A nanobody against the bacterial flagellar protein FliJ, one replacement at a time

Trp62 is the one tryptophan in this site, a broad aromatic surface on the target with charged and aliphatic neighbours. The target is FliJ, a helical protein of the bacterial flagellar export machinery. The site lies mostly on helices. Leu35, Leu39, Leu42 and Ile72 offer greasy surface, Gln30 offers a polar side chain, and Lys61, Arg49 and Asp68 carry charge. A binder here has to satisfy all three kinds of chemistry.

Target sequence: MNRAELDSLSTQIDRLSRLSRAQNALAKCQRSGDLAGQLQYLQIVADCRLGLAKSPAERAKWAQTHRDAQKIIDESGFQWRGNRLVDPARESERAGAKAKAFGSRVAQFQALRGEIMASLAKAKTAGDRDAVQEILRARDALTESAQAAGLRLVGTRFALARG

The binder is a nanobody, a single antibody domain that reaches its target mainly through three loops, CDR1, CDR2 and CDR3. Residues are numbered sequentially along each chain, not by an antibody scheme.

Starting nanobody: QVQLVETGGGLVQAGGSLRLSCATSGFIFSLYNMGWYRQAPGKERELVASINSRGTPYYADSVKGRFTISRDNAKNTISLEMNSLKPDDTAVYYCNIDGNYYGGPDNWGQGTQVTVSS

Co-folded model of the target and the binder:
Amino acid sequence: MNRAELDSLSTQIDRLSRLSRAQNALAKCQRSGDLAGQLQYLQIVADCRLGLAKSPAERAKWAQTHRDAQKIIDESGFQWRGNRLVDPARESERAGAKAKAFGSRVAQFQALRGEIMASLAKAKTAGDRDAVQEILRARDALTESAQAAGLRLVGTRFALARG
Amino acid sequence: QVQLVETGGGLVQAGGSLRLSCATSGFIFSLYNMGWYRQAPGKERELVASINSRGTPYYADSVKGRFTISRDNAKNTISLEMNSLKPDDTAVYYCNIDGNYYGGPDNWGQGTQVTVSS
Repeated sequence: MNRAELDSLSTQIDRLSRLSRAQNALAKCQRSGDLAGQLQYLQIVADCRLGLAKSPAERAKWAQTHRDAQKIIDESGFQWRGNRLVDPARESERAGAKAKAFGSRVAQFQALRGEIMASLAKAKTAGDRDAVQEILRARDALTESAQAAGLRLVGTRFALARG
Repeated sequence: QVQLVETGGGLVQAGGSLRLSCATSGFIFSLYNMGWYRQAPGKERELVASINSRGTPYYADSVKGRFTISRDNAKNTISLEMNSLKPDDTAVYYCNIDGNYYGGPDNWGQGTQVTVSS
């Protein structure tokens, strides 16, 4: 096998590796509903398949797939952010949903802490030492659960851990 | 997530007709070649007809002239008109993407049963 044949084989091996990664990424974008990623990775699949094609019909199919995907990208309002094609509206909705979920979680932990601290005050007033210890353990467990959920305790209030 | 929902199967007499429909979602339908497949008991699933992204059909020899595949890119559907049905056409019919676009597991619908009595 001469040098030109070795270089051609190396190029085809690289295409197969890139194709495999792009197919996996395309499947992931389809599962998550990421339309921009579907277009990006389908174009990579088409480009790799075009380089591997063995017939004019196969080359025409993949070239057409690439062009049709590009037309959709051009008409879409999707944007390149670094090396990723993204849908700005989808990114805004996901950020909003994440922020809403954290806000609701903060409120839940805050309400539970309020109940625990009210119970602690009652147990202290009643002089019930065993209840005081049990309630302090519950308070500490709540704080640990909140930390696992991405929150931190600042004085008497939960907030997002530095994010 | 890719979803494929086949409808339109049933029991018909030999020589009869059926129209199958496939509703799809979770992928950009207009970019993909699509196919109808069938699987009879004890046999491998086989391609019956396909239609490329531009609407050009292909048919297996066993159904050529009797079946017509079509697609509607606005509705994300494909259809199979089956005429002059024979008992040998009895199978579960499935739609799917036709071509090697993915590296992951295949995603098949439930299919629709077609039974042709003599």

In the modelled starting complex, CDR1 places Leu31 against the target's Leu42, Asp68, Ala69 and Ile72, and Tyr32 hydrogen-bonds to Gln30. In CDR3, Asn100 hydrogen-bonds to Arg49, Tyr101 lies against Trp62, and Tyr102 reaches Leu26 and Gln30. The structures are models, and whether each change helps or hurts binding is likewise a computed prediction that no experiment has checked. Each candidate below is compared with the template, the best design up to that point.

The first candidate carries I97T/Y101D, both in CDR3. Residue 97 has no steady contact with the target, while Tyr101 sits on Trp62. What happens when an aromatic side chain there gives way to a small acidic one?

Result: predicted affinity is higher, and this candidate becomes the template. Asp101 still touches Trp62 and now forms a salt bridge with the target's Lys61, while its backbone hydrogen-bonds to Gln23 and Arg49. Tyr102 also gains contact with Leu42, Val45 and Trp62. The cost is Asn100's hydrogen bonding to Arg49 and a backbone link between Gln1 and Gln30. A likely reason for the gain is the pairing of opposite charges at Lys61. Thr97, like Ile97, makes no steady contact, but the two replacements were not separated.

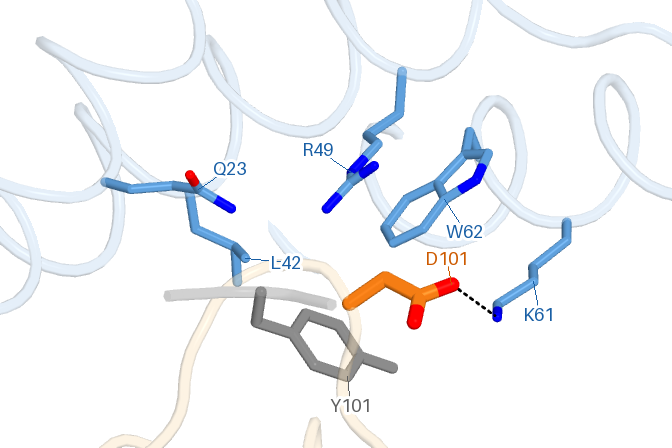
Y101D in close-up, with the old side chain in gray, the new one in orange and target residues Gln23, Leu42, Arg49, Lys61 and Trp62 in blue. The close-ups each come from a single predicted structure, whose polar contacts are dashed; the text goes by what most predictions agree on, which may be fewer bonds.

The next candidate carries L31S in CDR1 and R54W in CDR2. Leu31 is a greasy side chain and Ser31 a small polar one; Arg54 is positively charged and Trp54 is a large, neutral aromatic. Does the template tolerate the pair?

Result: the pair is predicted to be strongly deleterious, and the template stays. Before the change, Leu31 nestles among Leu42, Asp68, Ala69 and Ile72, while Arg54 only grazes Gln64 and Asp68. Afterwards the model offers no dependable placement for either new residue. Serine probably cannot replace the greasy contact that leucine makes, though the share owed to Trp54 is unknown.

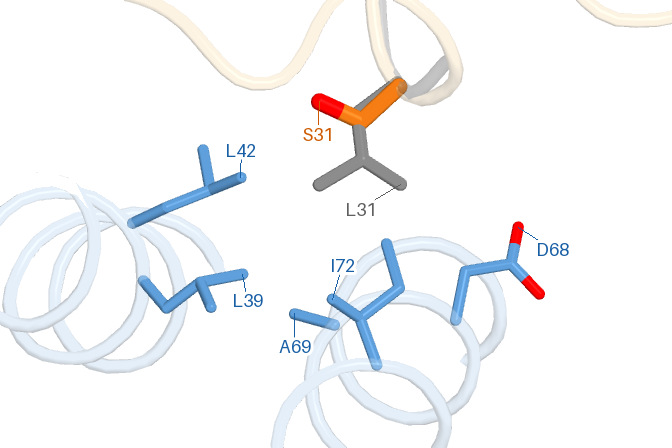
L31S laid onto the earlier design's pose, with target residues Leu39, Leu42, Asp68, Ala69 and Ile72.

Now a single replacement in CDR1, Y32R. Tyr32 combines an aromatic ring with a hydroxyl group; arginine is long, flexible and positively charged. Can arginine do the same job?

Result: the candidate is far inferior by the score, so the template is unchanged. Tyr32 hydrogen-bonds to the target's Gln30, and the model finds no reliable position for Arg32. The inference is that this spot suits a polar aromatic residue better than a charged chain without a ring.

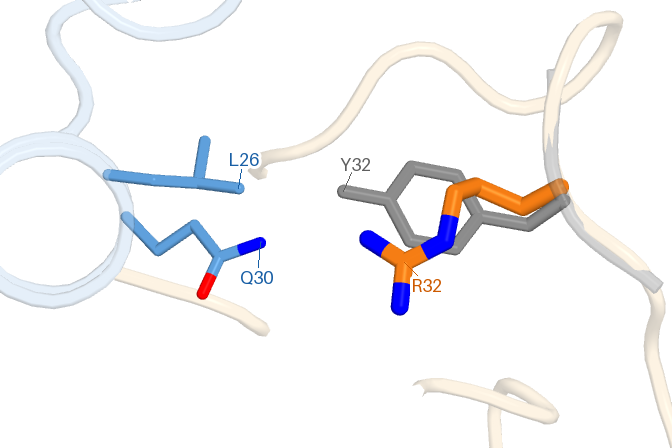
Y32R laid onto the earlier design's pose, with target residues Leu26 and Gln30.

P105I is another single replacement, near the end of CDR3. It exchanges a rigid ring for a branched, greasy side chain at a place that only brushes Gln30. Does so small a contact matter?

Result: this replacement is predicted to be beneficial, and it enters the template. The contacts do not explain why. Ile105 touches Gln30 as lightly as Pro105 did, and Tyr102 even loses its contact with Val45.

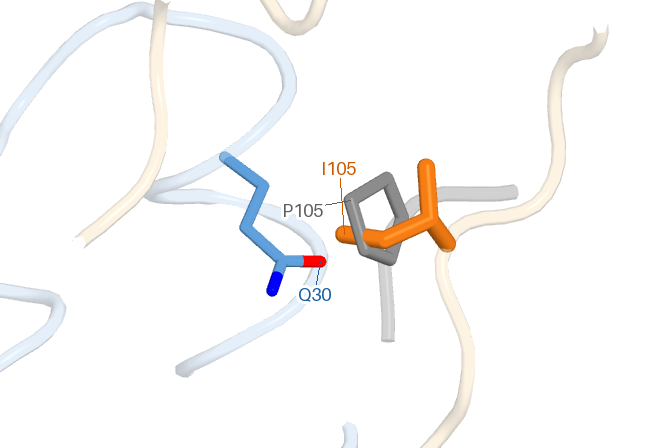
P105I in close-up, with target residue Gln30.

With Ile105 in place, consider I28T/N100G. Ile28, in CDR1, is greasy and becomes a smaller residue with a hydroxyl; Asn100, in CDR3, loses its side chain altogether. How does the pair fare?

Result: it is predicted to impair binding severely, and the template is kept. Ile28 lies against the target's Leu35 and Leu39, whereas Asn100 makes only slight contact with Lys61 and Trp62. Neither new residue has a trustworthy modelled position. Losing greasy surface opposite two leucines is a plausible cause, but glycine's effect cannot be ruled out.

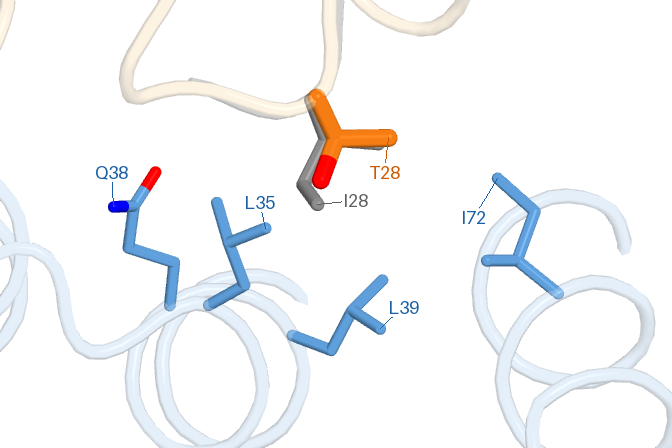
I28T laid onto the earlier design's pose, with target residues Leu35, Gln38, Leu39 and Ile72.

Position 28 comes up again in I28P/R54Y. Proline is still nonpolar, but it is compact and rigid. In CDR2, tyrosine takes the place of Arg54 and removes its positive charge. Is a nonpolar residue at 28 enough?

Result: predicted affinity is much lower, and the template does not change. In the template Ile28 meets Leu35 and Leu39, and Arg54 now touches Gln64 and forms a salt bridge with Asp68. The model places neither Pro28 nor Tyr54 with confidence. Tyrosine cannot keep the charge pairing with Asp68, which may account for part of the loss; proline's share remains open.

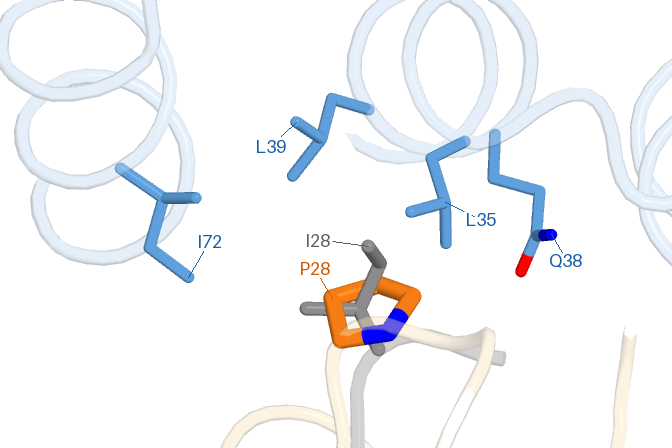
I28P in close-up, with target residues Leu35, Gln38, Leu39 and Ile72.

The candidate G103L/I105V changes two CDR3 positions. Gly103 has no side chain and just brushes Gln23, so leucine adds greasy bulk. Valine is slightly smaller than the isoleucine it replaces. Is there room for the new leucine?

Result: the candidate is superior by the score and becomes the template. Leu103 settles against the target's Leu42 and Trp62, and Val105 now makes fuller contact with Gln30. The backbone of Gly104 gains a hydrogen bond to Gln30, and Asp101 now also lies along Lys61. Tyr102 moves from Leu42 and Trp62 to Arg49, and Asp101 loses its backbone hydrogen bond to Arg49. Added greasy contact probably helps, but this pair alone cannot divide the credit.

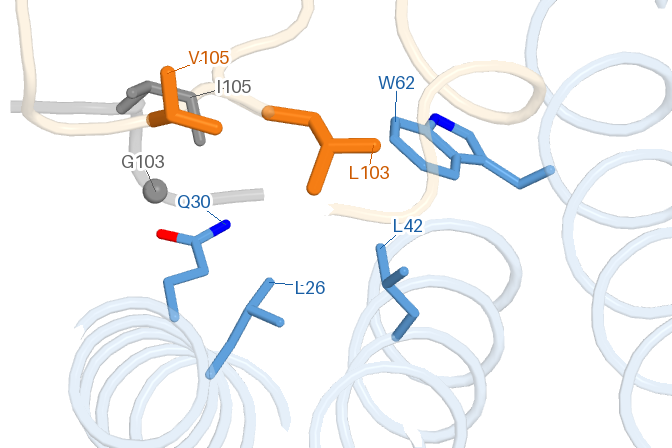
G103L and I105V, with the old binder laid onto the new pose and target residues Leu26, Gln30, Leu42 and Trp62.

S53K/L103G puts a positive charge into CDR2, at a serine with no steady target contact, and returns position 103 to glycine. Can a lysine make up for a missing leucine?

Result: it is predicted to be deleterious, so the template holds. Lys53 makes only slight contact with Thr65, and Gly103 has no steady contact where Leu103 met Leu42 and Trp62. Tyr102 shifts back onto those two residues but leaves Arg49, and Tyr32 loses its contact with Leu42. The lost leucine surface is a reasonable suspect, with lysine's part unresolved.

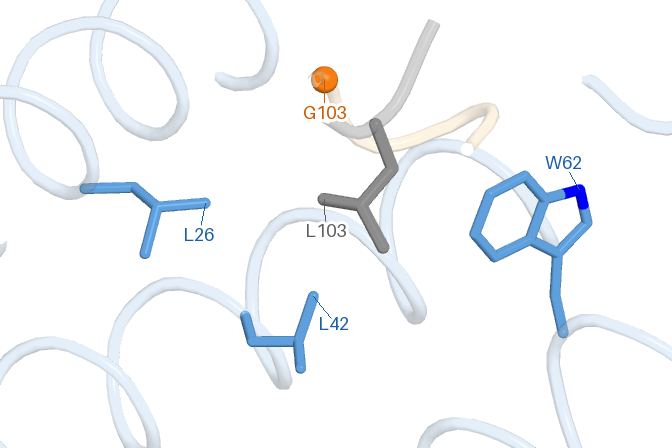
L103G in close-up, with target residues Leu26, Leu42 and Trp62.

The same lysine appears with a different partner in S53K/V105D. At 105, a greasy side chain gives way to a negatively charged one, beside the target's uncharged Gln30. What does the score make of it?

Result: the candidate is far inferior, and the template remains. Lys53 forms a salt bridge with Asp68 here, yet that is not enough. Val105's contact with Gln30 disappears, and Asp105 finds no steady partner. Tyr32 also loses Leu42, and Asp101 no longer lies along Lys61. An acid with no positive partner is a likely liability, though the pair leaves the blame shared.

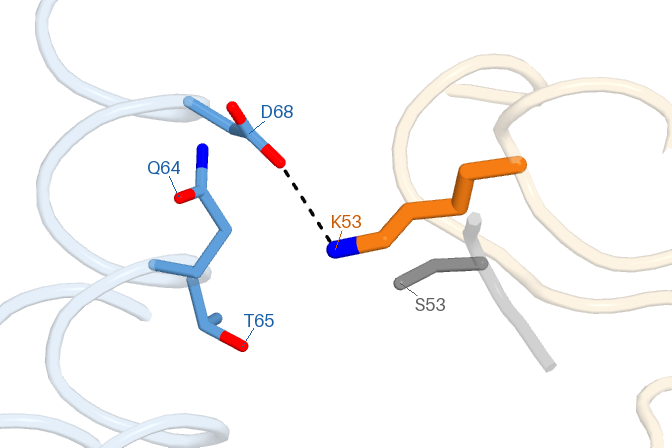
S53K in close-up, with target residues Gln64, Thr65 and Asp68.

F27W/Y102H exchanges aromatic residues for other aromatic residues. Phe27, in CDR1, lightly touches Leu35 and Gln38; Tyr102, in CDR3, lies against Arg49. Is keeping a ring at each position enough?

Result: predicted affinity is much lower, and the template stands. Trp27 touches the same two residues as lightly as before. His102 keeps only slight contact with Gln23 and Arg49, the whole pose shifts, and both Tyr32's contact with Leu42 and Gly104's backbone hydrogen bond to Gln30 are lost. Histidine's smaller ring may cover Arg49 less well, but the two replacements cannot be told apart.

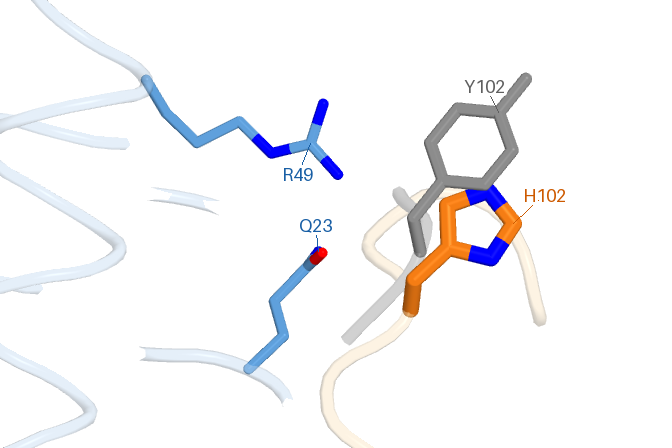
Y102H in close-up, with target residues Gln23 and Arg49.

L103G now stands alone, with every other residue as in the template. How much does the leucine side chain matter by itself?

Result: removing it is predicted to impair binding, and the template keeps Leu103. This isolates the position: with Val105 present, leucine is preferred to glycine. Contact with Leu42 and Trp62 through residue 103 vanishes. Tyr102 takes up both target residues but gives up Arg49, while Tyr32's contact with Leu42 and Gly104's backbone hydrogen bond are lost. Greasy surface near Trp62 is the simplest explanation.

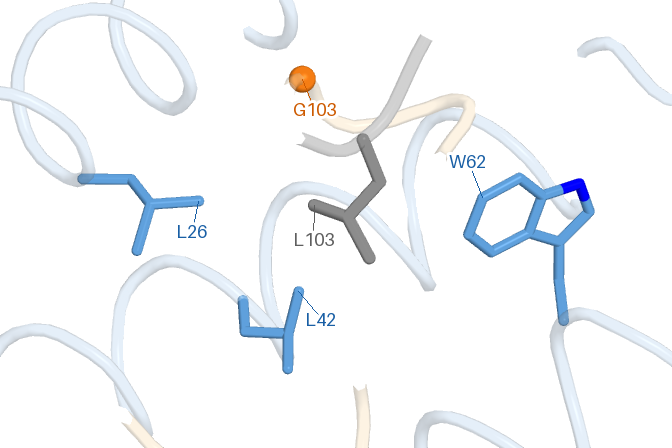
L103G in close-up, with target residues Leu26, Leu42 and Trp62.

L31F keeps position 31 greasy but makes it larger and aromatic. Leu31 currently touches Asp68, Ala69 and Ile72. Does more surface bring more affinity?

Result: no; the candidate is inferior by the score, and the template is retained. Phe31 actually reaches more of the target, adding Leu42 and Thr65 to the earlier three residues. Tyr32, however, loses its contact with Leu42. Perhaps the larger ring crowds its neighbour, but the contact list alone would not have foretold the loss.

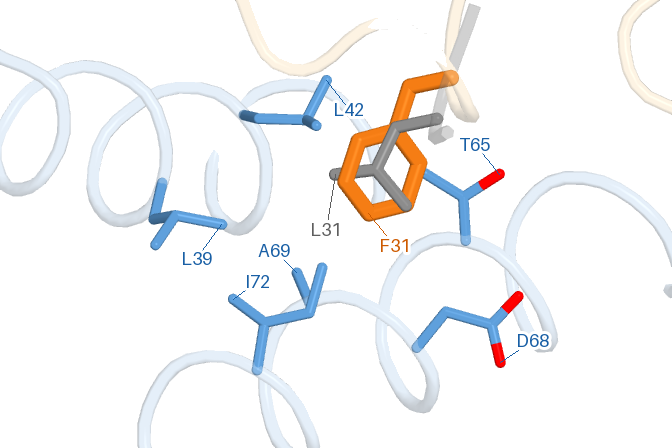
L31F in close-up, with target residues Leu39, Leu42, Thr65, Asp68, Ala69 and Ile72.

F27M/S30E alters two more CDR1 residues. Methionine is greasy but not aromatic; glutamate brings a negative charge to a serine that lightly touches Ile72. Does the longer side chain at 30 pay off?

Result: the pair is predicted to be strongly deleterious, leaving the template as it was. Met27 matches Phe27's light contact with Leu35 and Gln38, and Glu30 makes fuller contact with Ile72. Elsewhere, Asp101 no longer lies along Lys61, and Gly104's backbone hydrogen bond to Gln30 is gone. A charged group against aliphatic Ile72 is a poor chemical match, which may contribute.

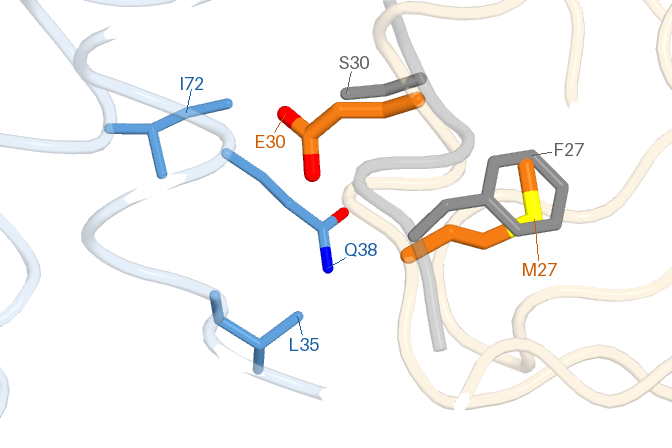
F27M and S30E in close-up, with target residues Leu35, Gln38 and Ile72.

S53K is now tried without a partner. Asp68 is nearby and negatively charged. Does lysine alone help?

Result: predicted affinity is lower, so Ser53 stays in the template. Lys53 makes only slight contact with Thr65 and Asp68. Val2 gains a backbone link with Gln30, but Tyr32 loses Leu42, Asp101 no longer lies along Lys61, and Leu103 loses Trp62. The weak new contact probably does not repay those losses.

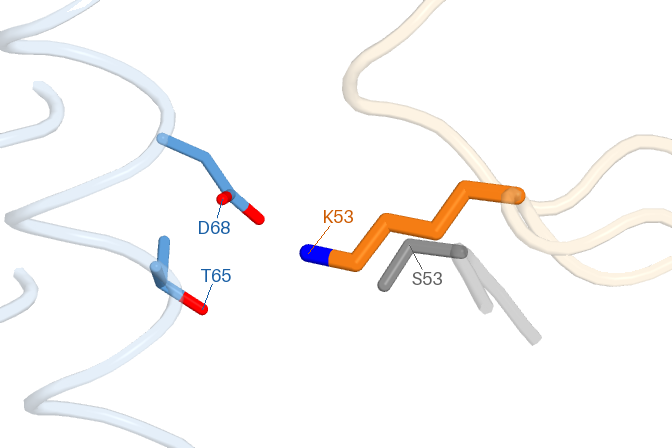
S53K in close-up, with target residues Thr65 and Asp68.

L103R/G104L places a long positive side chain at 103 and a greasy one at 104, where glycine's backbone hydrogen-bonds to Gln30. Can the loop accept both?

Result: it is predicted to impair binding severely, and the template is unchanged. Neither Arg103 nor Leu104 holds a steady contact, so the leucine surface at 103 and the backbone hydrogen bond at 104 are both lost. Tyr102 regains Leu42 and Trp62 but leaves Arg49, and Tyr32 loses Leu42. Arginine's charge is a doubtful substitute for leucine beside Leu42 and Trp62, though Leu104 may share the blame.

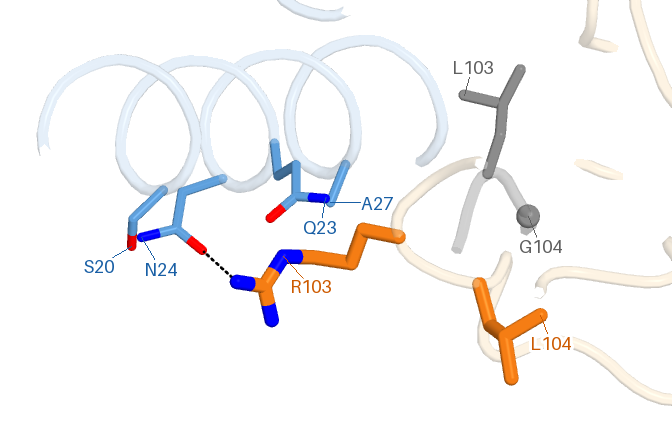
L103R and G104L, with the old binder laid onto the new pose and target residues Ser20, Gln23, Asn24 and Ala27.

The best design overall is therefore the template that includes G103L/I105V. Relative to the starting nanobody it carries I97T/Y101D/G103L/P105V, and its predicted affinity is far higher. Its modelled interface deserves only moderate confidence.

Final nanobody: QVQLVETGGGLVQAGGSLRLSCATSGFIFSLYNMGWYRQAPGKERELVASINSRGTPYYADSVKGRFTISRDNAKNTISLEMNSLKPDDTAVYYCNTDGNDYLGVDNWGQGTQVTVSS

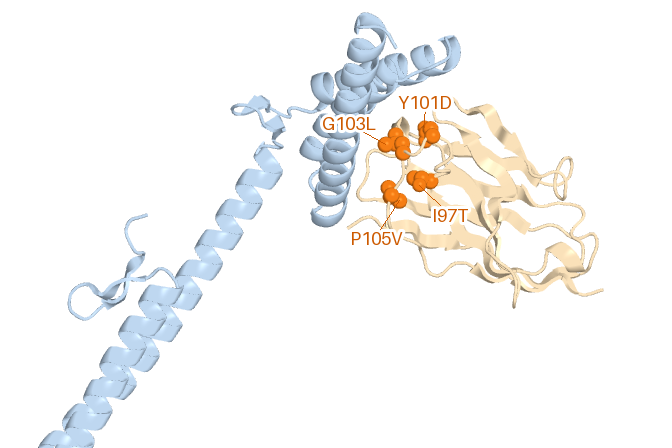
The whole final complex, with the target in pale blue, the binder in pale orange and the side chains that differ from the start as orange spheres.

What does this target want from a binder? The predictions favor greasy, well-fitted side chains in CDR1: Ile28 against Leu35, Leu39 and Leu42, and Leu31 against Asp68, Ala69 and Ile72. Larger is not better at 31, where phenylalanine alone scores worse. Tyr32 should stay a polar aromatic that hydrogen-bonds to Gln30; arginine fails there on its own. In CDR3, an acid at 101 suits Lys61, a leucine at 103 suits Leu42 and Trp62, and a small greasy residue at 105 suits Gln30. Tyr102 against Arg49 and Gly104, with its backbone hydrogen bond to Gln30, look worth keeping, although each was changed only alongside another residue. The same doubt covers the threonine and proline tried at 28, the serine at 31, the aromatics at 54 and the aspartate at 105. The predictions advise against lysine at 53, even with Asp68 close by, and against trading greasy CDR3 surface for charge or empty space. They also carry a broader caution: a new contact is no gain if the neighbouring ones give way.